Engineer: The target is an arrestin-like N-terminal domain-containing protein from an Armatimonadota bacterium.

Target sequence: MFSSLFRSDKADIFVSFTTGTPDVARREIPRFVPGETVSGFVEITPSENITYKRLFVRIKWRTEGKGDTDEVVWYTVQEAEGALSAGFVKTVPFTAVLPGEPWSYAGRYINIVWGVDVEIDVAWAVNPRHFAPFILAPAWTMPASPVKSIER

Starting minibinder: MSKEAQELVNDGVFKALNLAKFFKKEGKKEKIKKFFYKPMEELDFSEEDKKEIEKVYEEIEKLL

The predicted pose of the binder on its target:
Amino acid sequence: MFSSLFRSDKADIFVSFTTGTPDVARREIPRFVPGETVSGFVEITPSENITYKRLFVRIKWRTEGKGDTDEVVWYTVQEAEGALSAGFVKTVPFTAVLPGEPWSYAGRYINIVWGVDVEIDVAWAVNPRHFAPFILAPAWTMPASPVKSIER
Amino acid sequence: MSKEAQELVNDGVFKALNLAKFFKKEGKKEKIKKFFYKPMEELDFSEEDKKEIEKVYEEIEKLL
Repeated sequence: MFSSLFRSDKADIFVSFTTGTPDVARREIPRFVPGETVSGFVEITPSENITYKRLFVRIKWRTEGKGDTDEVVWYTVQEAEGALSAGFVKTVPFTAVLPGEPWSYAGRYINIVWGVDVEIDVAWAVNPRHFAPFILAPAWTMPASPVKSIER
Repeated sequence: MSKEAQELVNDGVFKALNLAKFFKKEGKKEKIKKFFYKPMEELDFSEEDKKEIEKVYEEIEKLL
């Protein structure tokens, strides 16, 4: 079980993964191999009544670091107009089969990061949003069989 | 080339080879060029290191 929480003035967003294995290097982050199913649920607890135009749970990757940011959405769960009642939990499940590529990559200057991106599209305010990372990489990229090219 | 320059090359090559398929054909070459050149503008490399990074981009360009 892996979880990630975002707190804001209007809502707390909690993402839980029910599939995946602990990443060897970052044990708090779930790891998936190509073709594996990522599953879990989002729990949204509003601190006030919220009316939203759309609620999105997206599975995507993006680049981070130096240079331009690139991003691709792989899978989307969306809900049409609705409301969140103060203090009541809204639960949105997600499940998707992950692709073969791109693999997660942690470089010195440039990263490729997969995650679950939750966005509540509201009028007249900044949208509450949370990104919960996970790893997509082949099993053979585990640290046990290193490519030791670190010597210059 | 320095360790720092080699690491940028490693990152840029990984990004290019694994992400190129997600970009539209028009403008792909210029987008991938920026994977190397924009970080060089944002970081402080020697002129020798910059030349080596540019040579790597030129090899990647041939594969596009």

Analyst: All structures and binding outcomes here are computed, not measured.

Engineer: Gain, loss or no change from E42G in the binder?

Analyst: A large predicted loss. E42, in the second helix, hydrogen-bonds to the backbone of the target's G67, and the mutant has no reliable placement. Glycine removes that side chain and may also loosen the helix.

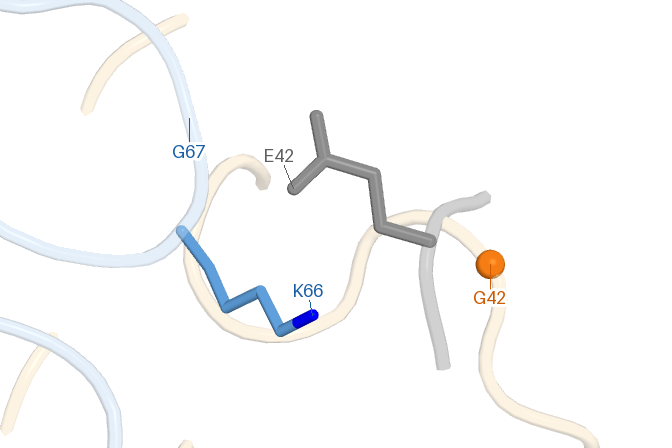
E42G overlaid on the earlier pose near target K66 and G67, with the old side chain gray, the new residue orange and the target's residues blue. In every panel, a dashed line is a polar contact in that particular model; only those that persist from model to model count as bonds in the text.

Engineer: If we introduce L8M, should we expect the binder to improve?

Analyst: No, expect a decline. L8, in the first helix, rests against the target's Y109. Methionine is also hydrophobic, but this mutant's pose is uncertain, leaving the cause unclear.

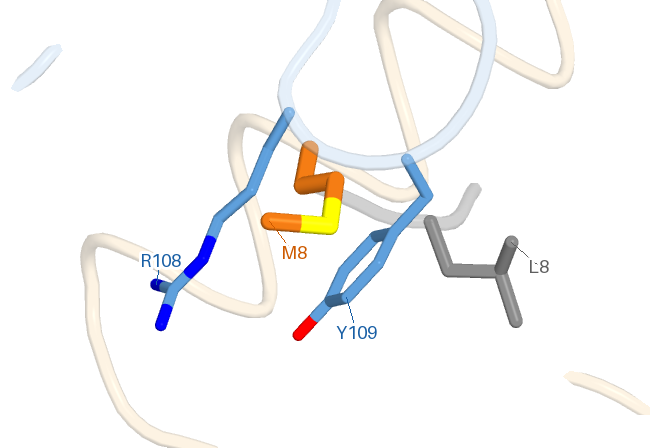
L8M overlaid on the earlier pose, beside target R108 and Y109.

Engineer: Would L19F bind less well than the best design so far?

Analyst: Yes, less well, by prediction. L19, in the first helix, nestles among the target's hydrophobic W61, P102 and I112. No dependable pose emerges, but a rigid ring may fit that space poorly.

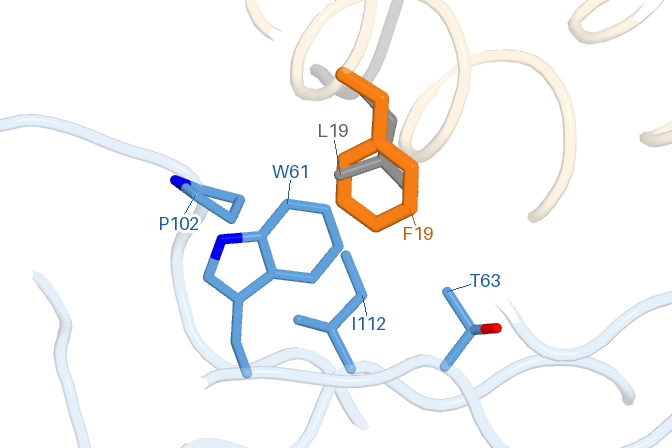
L19F with target W61, T63, P102 and I112.

Engineer: Gain, loss or no change from L19Q+E42Y?

Analyst: A predicted loss, with no clear binding arrangement. Glutamine brings a polar group to leucine's hydrophobic site, while tyrosine replaces the glutamate that bonds to the target's G67. Either could be responsible.

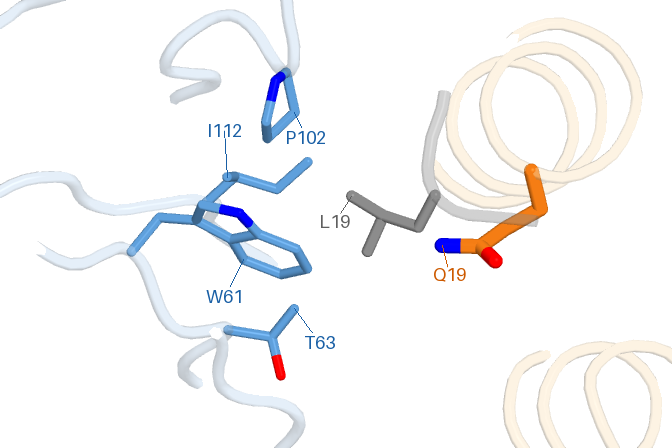
L19Q overlaid on the earlier pose, near target W61, T63, P102 and I112.

Engineer: Should we expect F22H to improve the binder?

Analyst: No, expect a decline. F22 ends the first helix and lies against the target's W61, E101 and P102. The mutant's position is unresolved, but a smaller, more polar ring probably covers that patch less well.

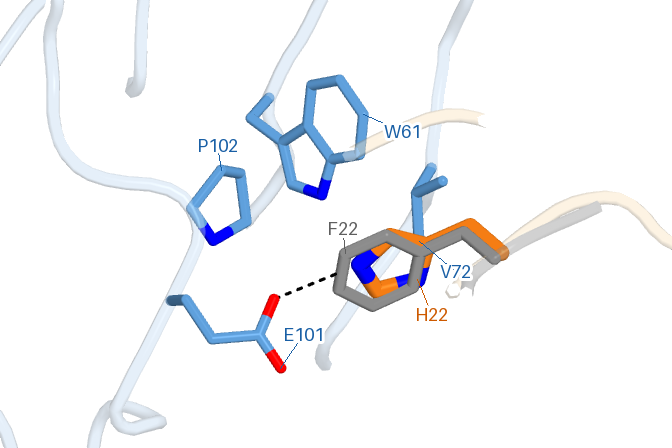
F22H with target W61, V72, E101 and P102.

Engineer: Would K21Y+P39W bind less well?

Analyst: Yes, weaker binding is predicted. K21, in the first helix, forms a salt bridge with the target's E101, and P39, in the second, touches its K66 and G67. Without a trustworthy pose, lost charge and added bulk are both suspects.

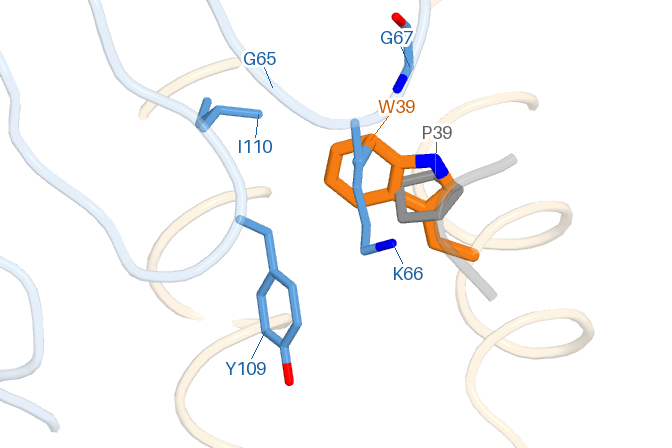
P39W beside target G65, K66, G67, Y109 and I110.

Engineer: Gain, loss or no change from K34Q?

Analyst: A predicted gain, so this becomes the best design so far. K34, in the second helix, only grazes the target's D68, and glutamine makes no lasting contact. The binder's K38 now leans on D68, perhaps helped by having one less positive neighbour.

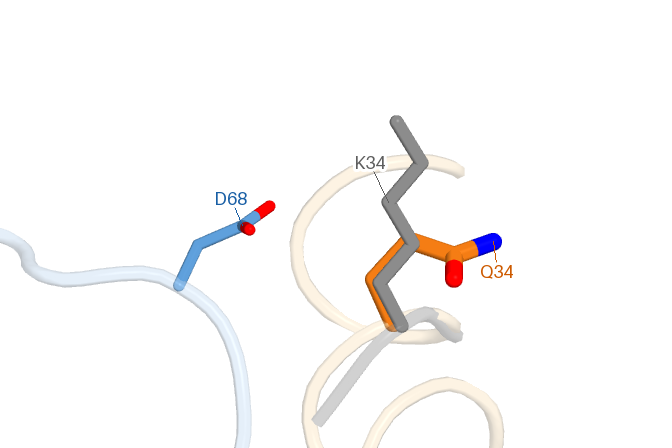
K34Q near target D68.

Engineer: If we add D11I, should we expect improvement?

Analyst: No, expect a steep decline, with no credible pose. D11, in the first helix, hydrogen-bonds to the target's Y105 and to the backbone of R108, Y109 and I110. Isoleucine's side chain can make none of these bonds, which likely removes an anchor.

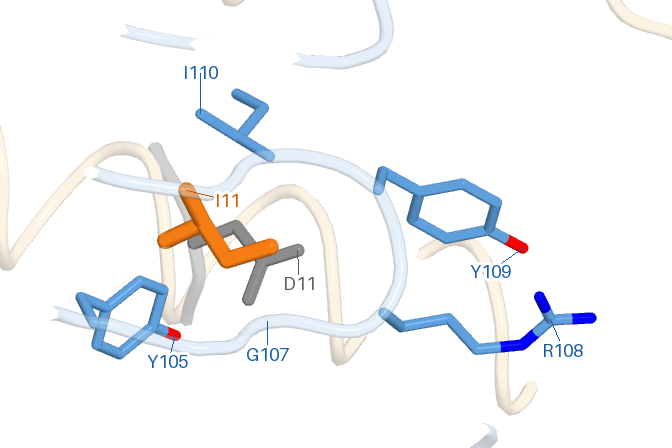
D11I overlaid on the earlier pose, with target Y105, G107, R108, Y109 and I110.

Engineer: Would L8M+K15V bind less well than the best design so far?

Analyst: No, it is predicted to bind better, and both mutations stay. M8 keeps the target's Y109 and also reaches I110. Further along that helix, V15 holds I110 but gives up lysine's contact with T63, backbone bond to D68 and salt bridge with D70. The binder's Q34 now touches target G67 and D68, bonding to the latter's backbone, while binder P39 and E42 let go of G67. Hydrophobic cover around I110 may outweigh the losses. L8M alone hurt the starting design, but nothing isolates K15V, so the credit goes to the pair.

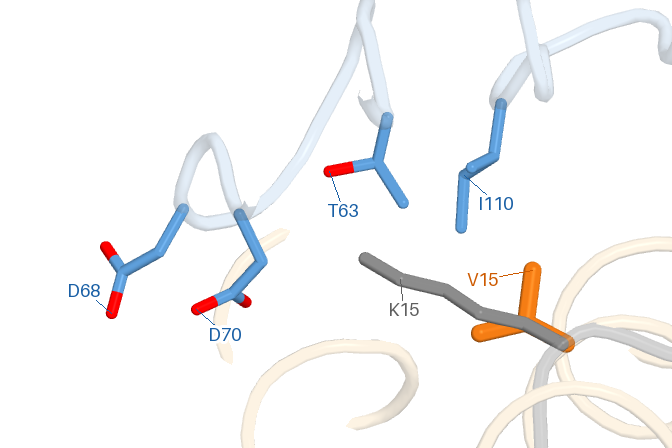
K15V with target T63, D68, D70 and I110.

Engineer: Gain, loss or no change from D11E?

Analyst: A large predicted loss. The charge is unchanged, yet the complex cannot be modelled with confidence. Aspartate's bonds to the target's Y105 and nearby loop backbone seem to depend on its shorter reach.

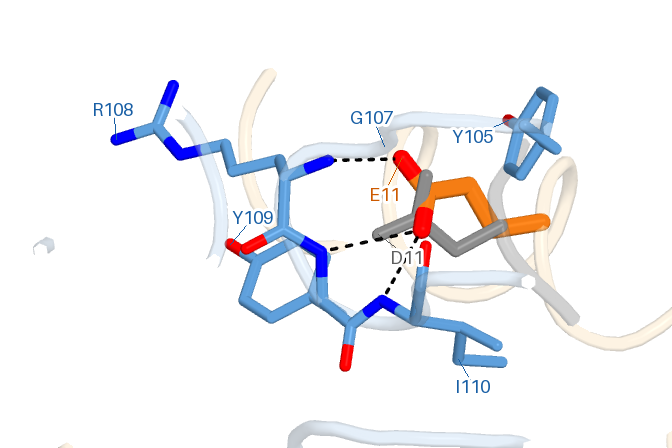
D11E with target Y105, G107, R108, Y109 and I110.

Engineer: Should we expect G27K to help?

Analyst: Yes, improvement is expected, and it carries forward. Neither residue at this position, early in the second helix, keeps in contact with the target. The binder's K31 now also rests against target D70. Replacing glycine may steady the helix, though the contacts don't establish that.

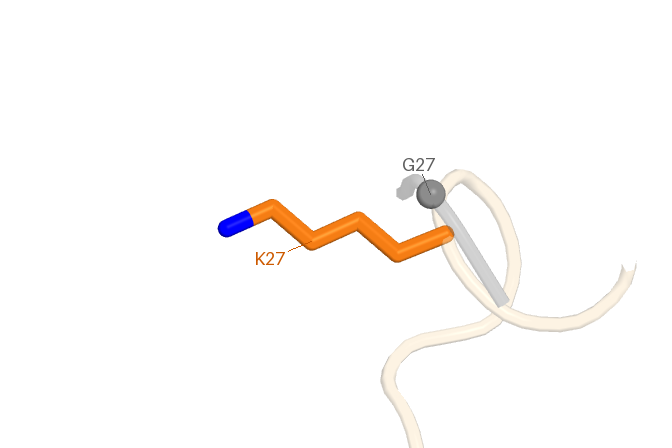
G27K, with no target residue close enough to draw.

Engineer: Would L19F, on this updated design, bind less well?

Analyst: Yes, far less well in the prediction. The ring keeps the target's W61 but trades P102 and I112 for the polar T63 and D70, and the binder's E42 loses target K66. Phenylalanine apparently cannot sit where leucine does.

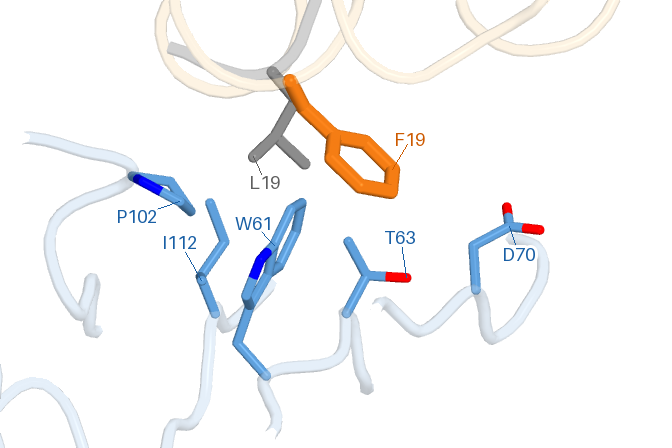
L19F with target W61, T63, D70, P102 and I112.

Engineer: Gain, loss or no change from F35A?

Analyst: A large predicted loss. F35, in the second helix, covers the target's T63 and I110, whereas alanine only brushes I110. Binder M8 and D11 also lose their packing against I110, and L19 loses target P102. New polar links from binder K27, K31 and Q34 to target D68 or D70 don't compensate, suggesting that the ring supports the whole hydrophobic centre.

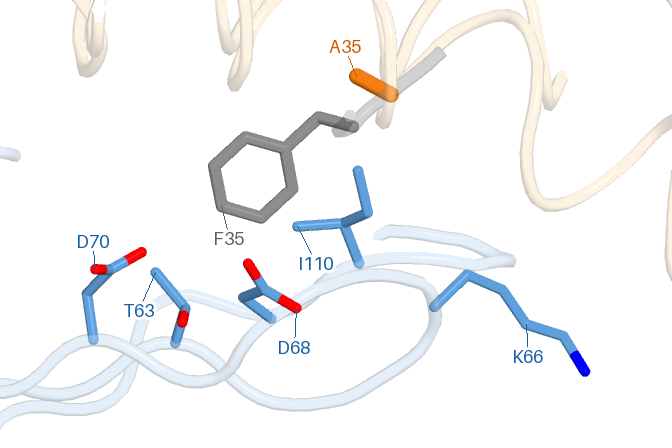
F35A with target T63, K66, D68, D70 and I110.

Engineer: With G27K in place, should we expect D11E to improve things?

Analyst: No, expect a sharp decline again. Glutamate keeps the backbone bonds to the target's R108, Y109 and I110, but loses the hydrogen bond to Y105 and the packing against I110. Binder E7, M8 and F14 lose packing against target R108, I110 and I112, respectively. The extra carbon may nudge the helix out of place.

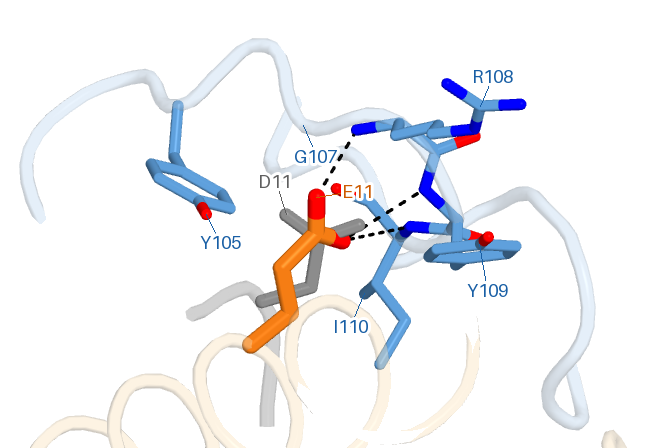
D11E beside target Y105, G107, R108, Y109 and I110.

Engineer: Would F35P+L43T bind less well?

Analyst: Yes, much weaker binding is predicted. P35 keeps the target's I110 and adds a backbone bond to G67, but loses T63. In the loop after the second helix, T43 gives up leucine's hold on target K66 and Y109. Binder V15 and N18 gain contacts, while M8, L19 and K21 each lose one. Proline may distort the helix, but the two effects can't be separated.

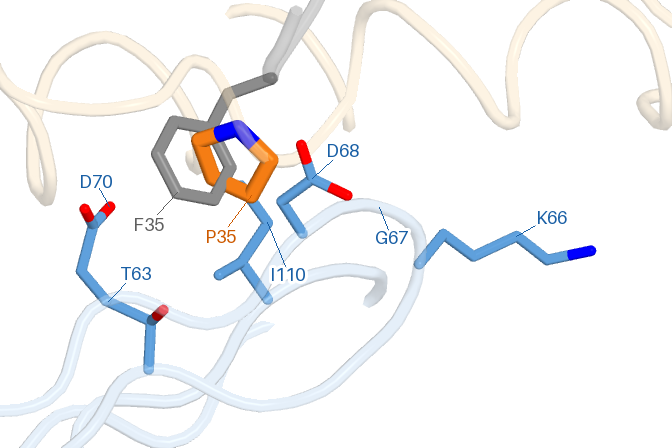
F35P with target T63, K66, G67, D68, D70 and I110.

Engineer: Gain, loss or no change from F22K?

Analyst: A predicted loss. Lysine keeps only the target's W61, dropping E101 and P102, and the binder's K31 loses its packing against target D70. No salt bridge forms with E101. As with histidine, the site seems to prefer a broad nonpolar ring.

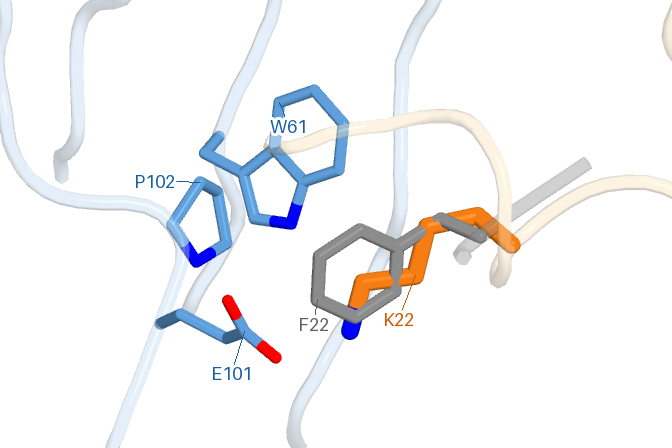
F22K with target W61, E101 and P102.

Engineer: If we introduce E42K, should we expect improvement?

Analyst: No, expect no meaningful change, so E42 stays. Lysine still lies along the target's K66 and adds a bond to its backbone, while binder M8 loses target I110 and K38 loses G67. Given the glycine result, a long, helix-friendly side chain may matter more here than charge.

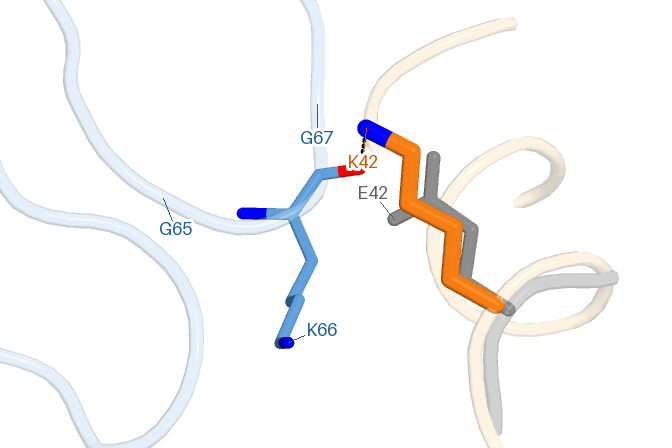
E42K with target G65, K66 and G67.

Engineer: Which design is best overall?

Analyst: The one carrying L8M+K15V+G27K+K34Q. It is predicted to bind far better than the start, with a confidently modelled interface.

Final sequence: MSKEAQEMVNDGVFVALNLAKFFKKEKKKEKIKQFFYKPMEELDFSEEDKKEIEKVYEEIEKLL

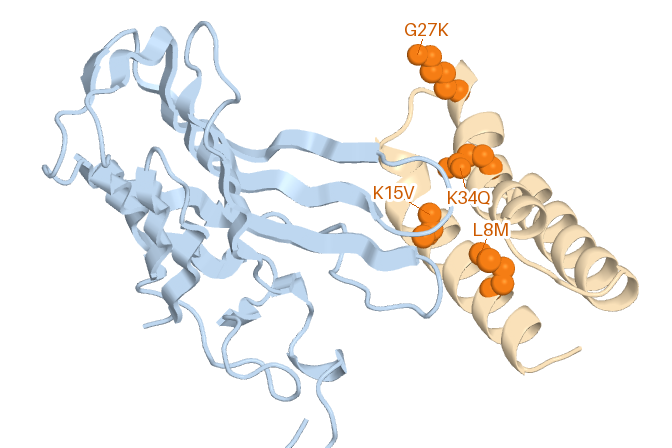
The final complex, with the target pale blue, the binder pale orange and side chains that differ from the start as orange spheres.

Engineer: What does this target want from a binder?

Analyst: The predictions favor aspartate at binder position 11, bonding to the target's Y105 and the backbone of R108 through I110. Beside that anchor, they favor well-fitted hydrophobic side chains: L19 against target W61, P102 and I112, F22 against W61 and P102, and F35 over T63 and I110. M8 and V15, as a pair, also suit I110.

Around the edge, the best design keeps salt bridges from binder E7, K21, K31 and K38 to target R108, E101, D70 and D68, respectively, though their individual worth is untested. Glutamine is favored over lysine at binder position 34, and either glutamate or lysine serves at 42. The predictions argue against glycine at 27 or 42, a longer or nonpolar residue at 11, phenylalanine at 19, polar replacements at 22 and shrinking the side chain at 35.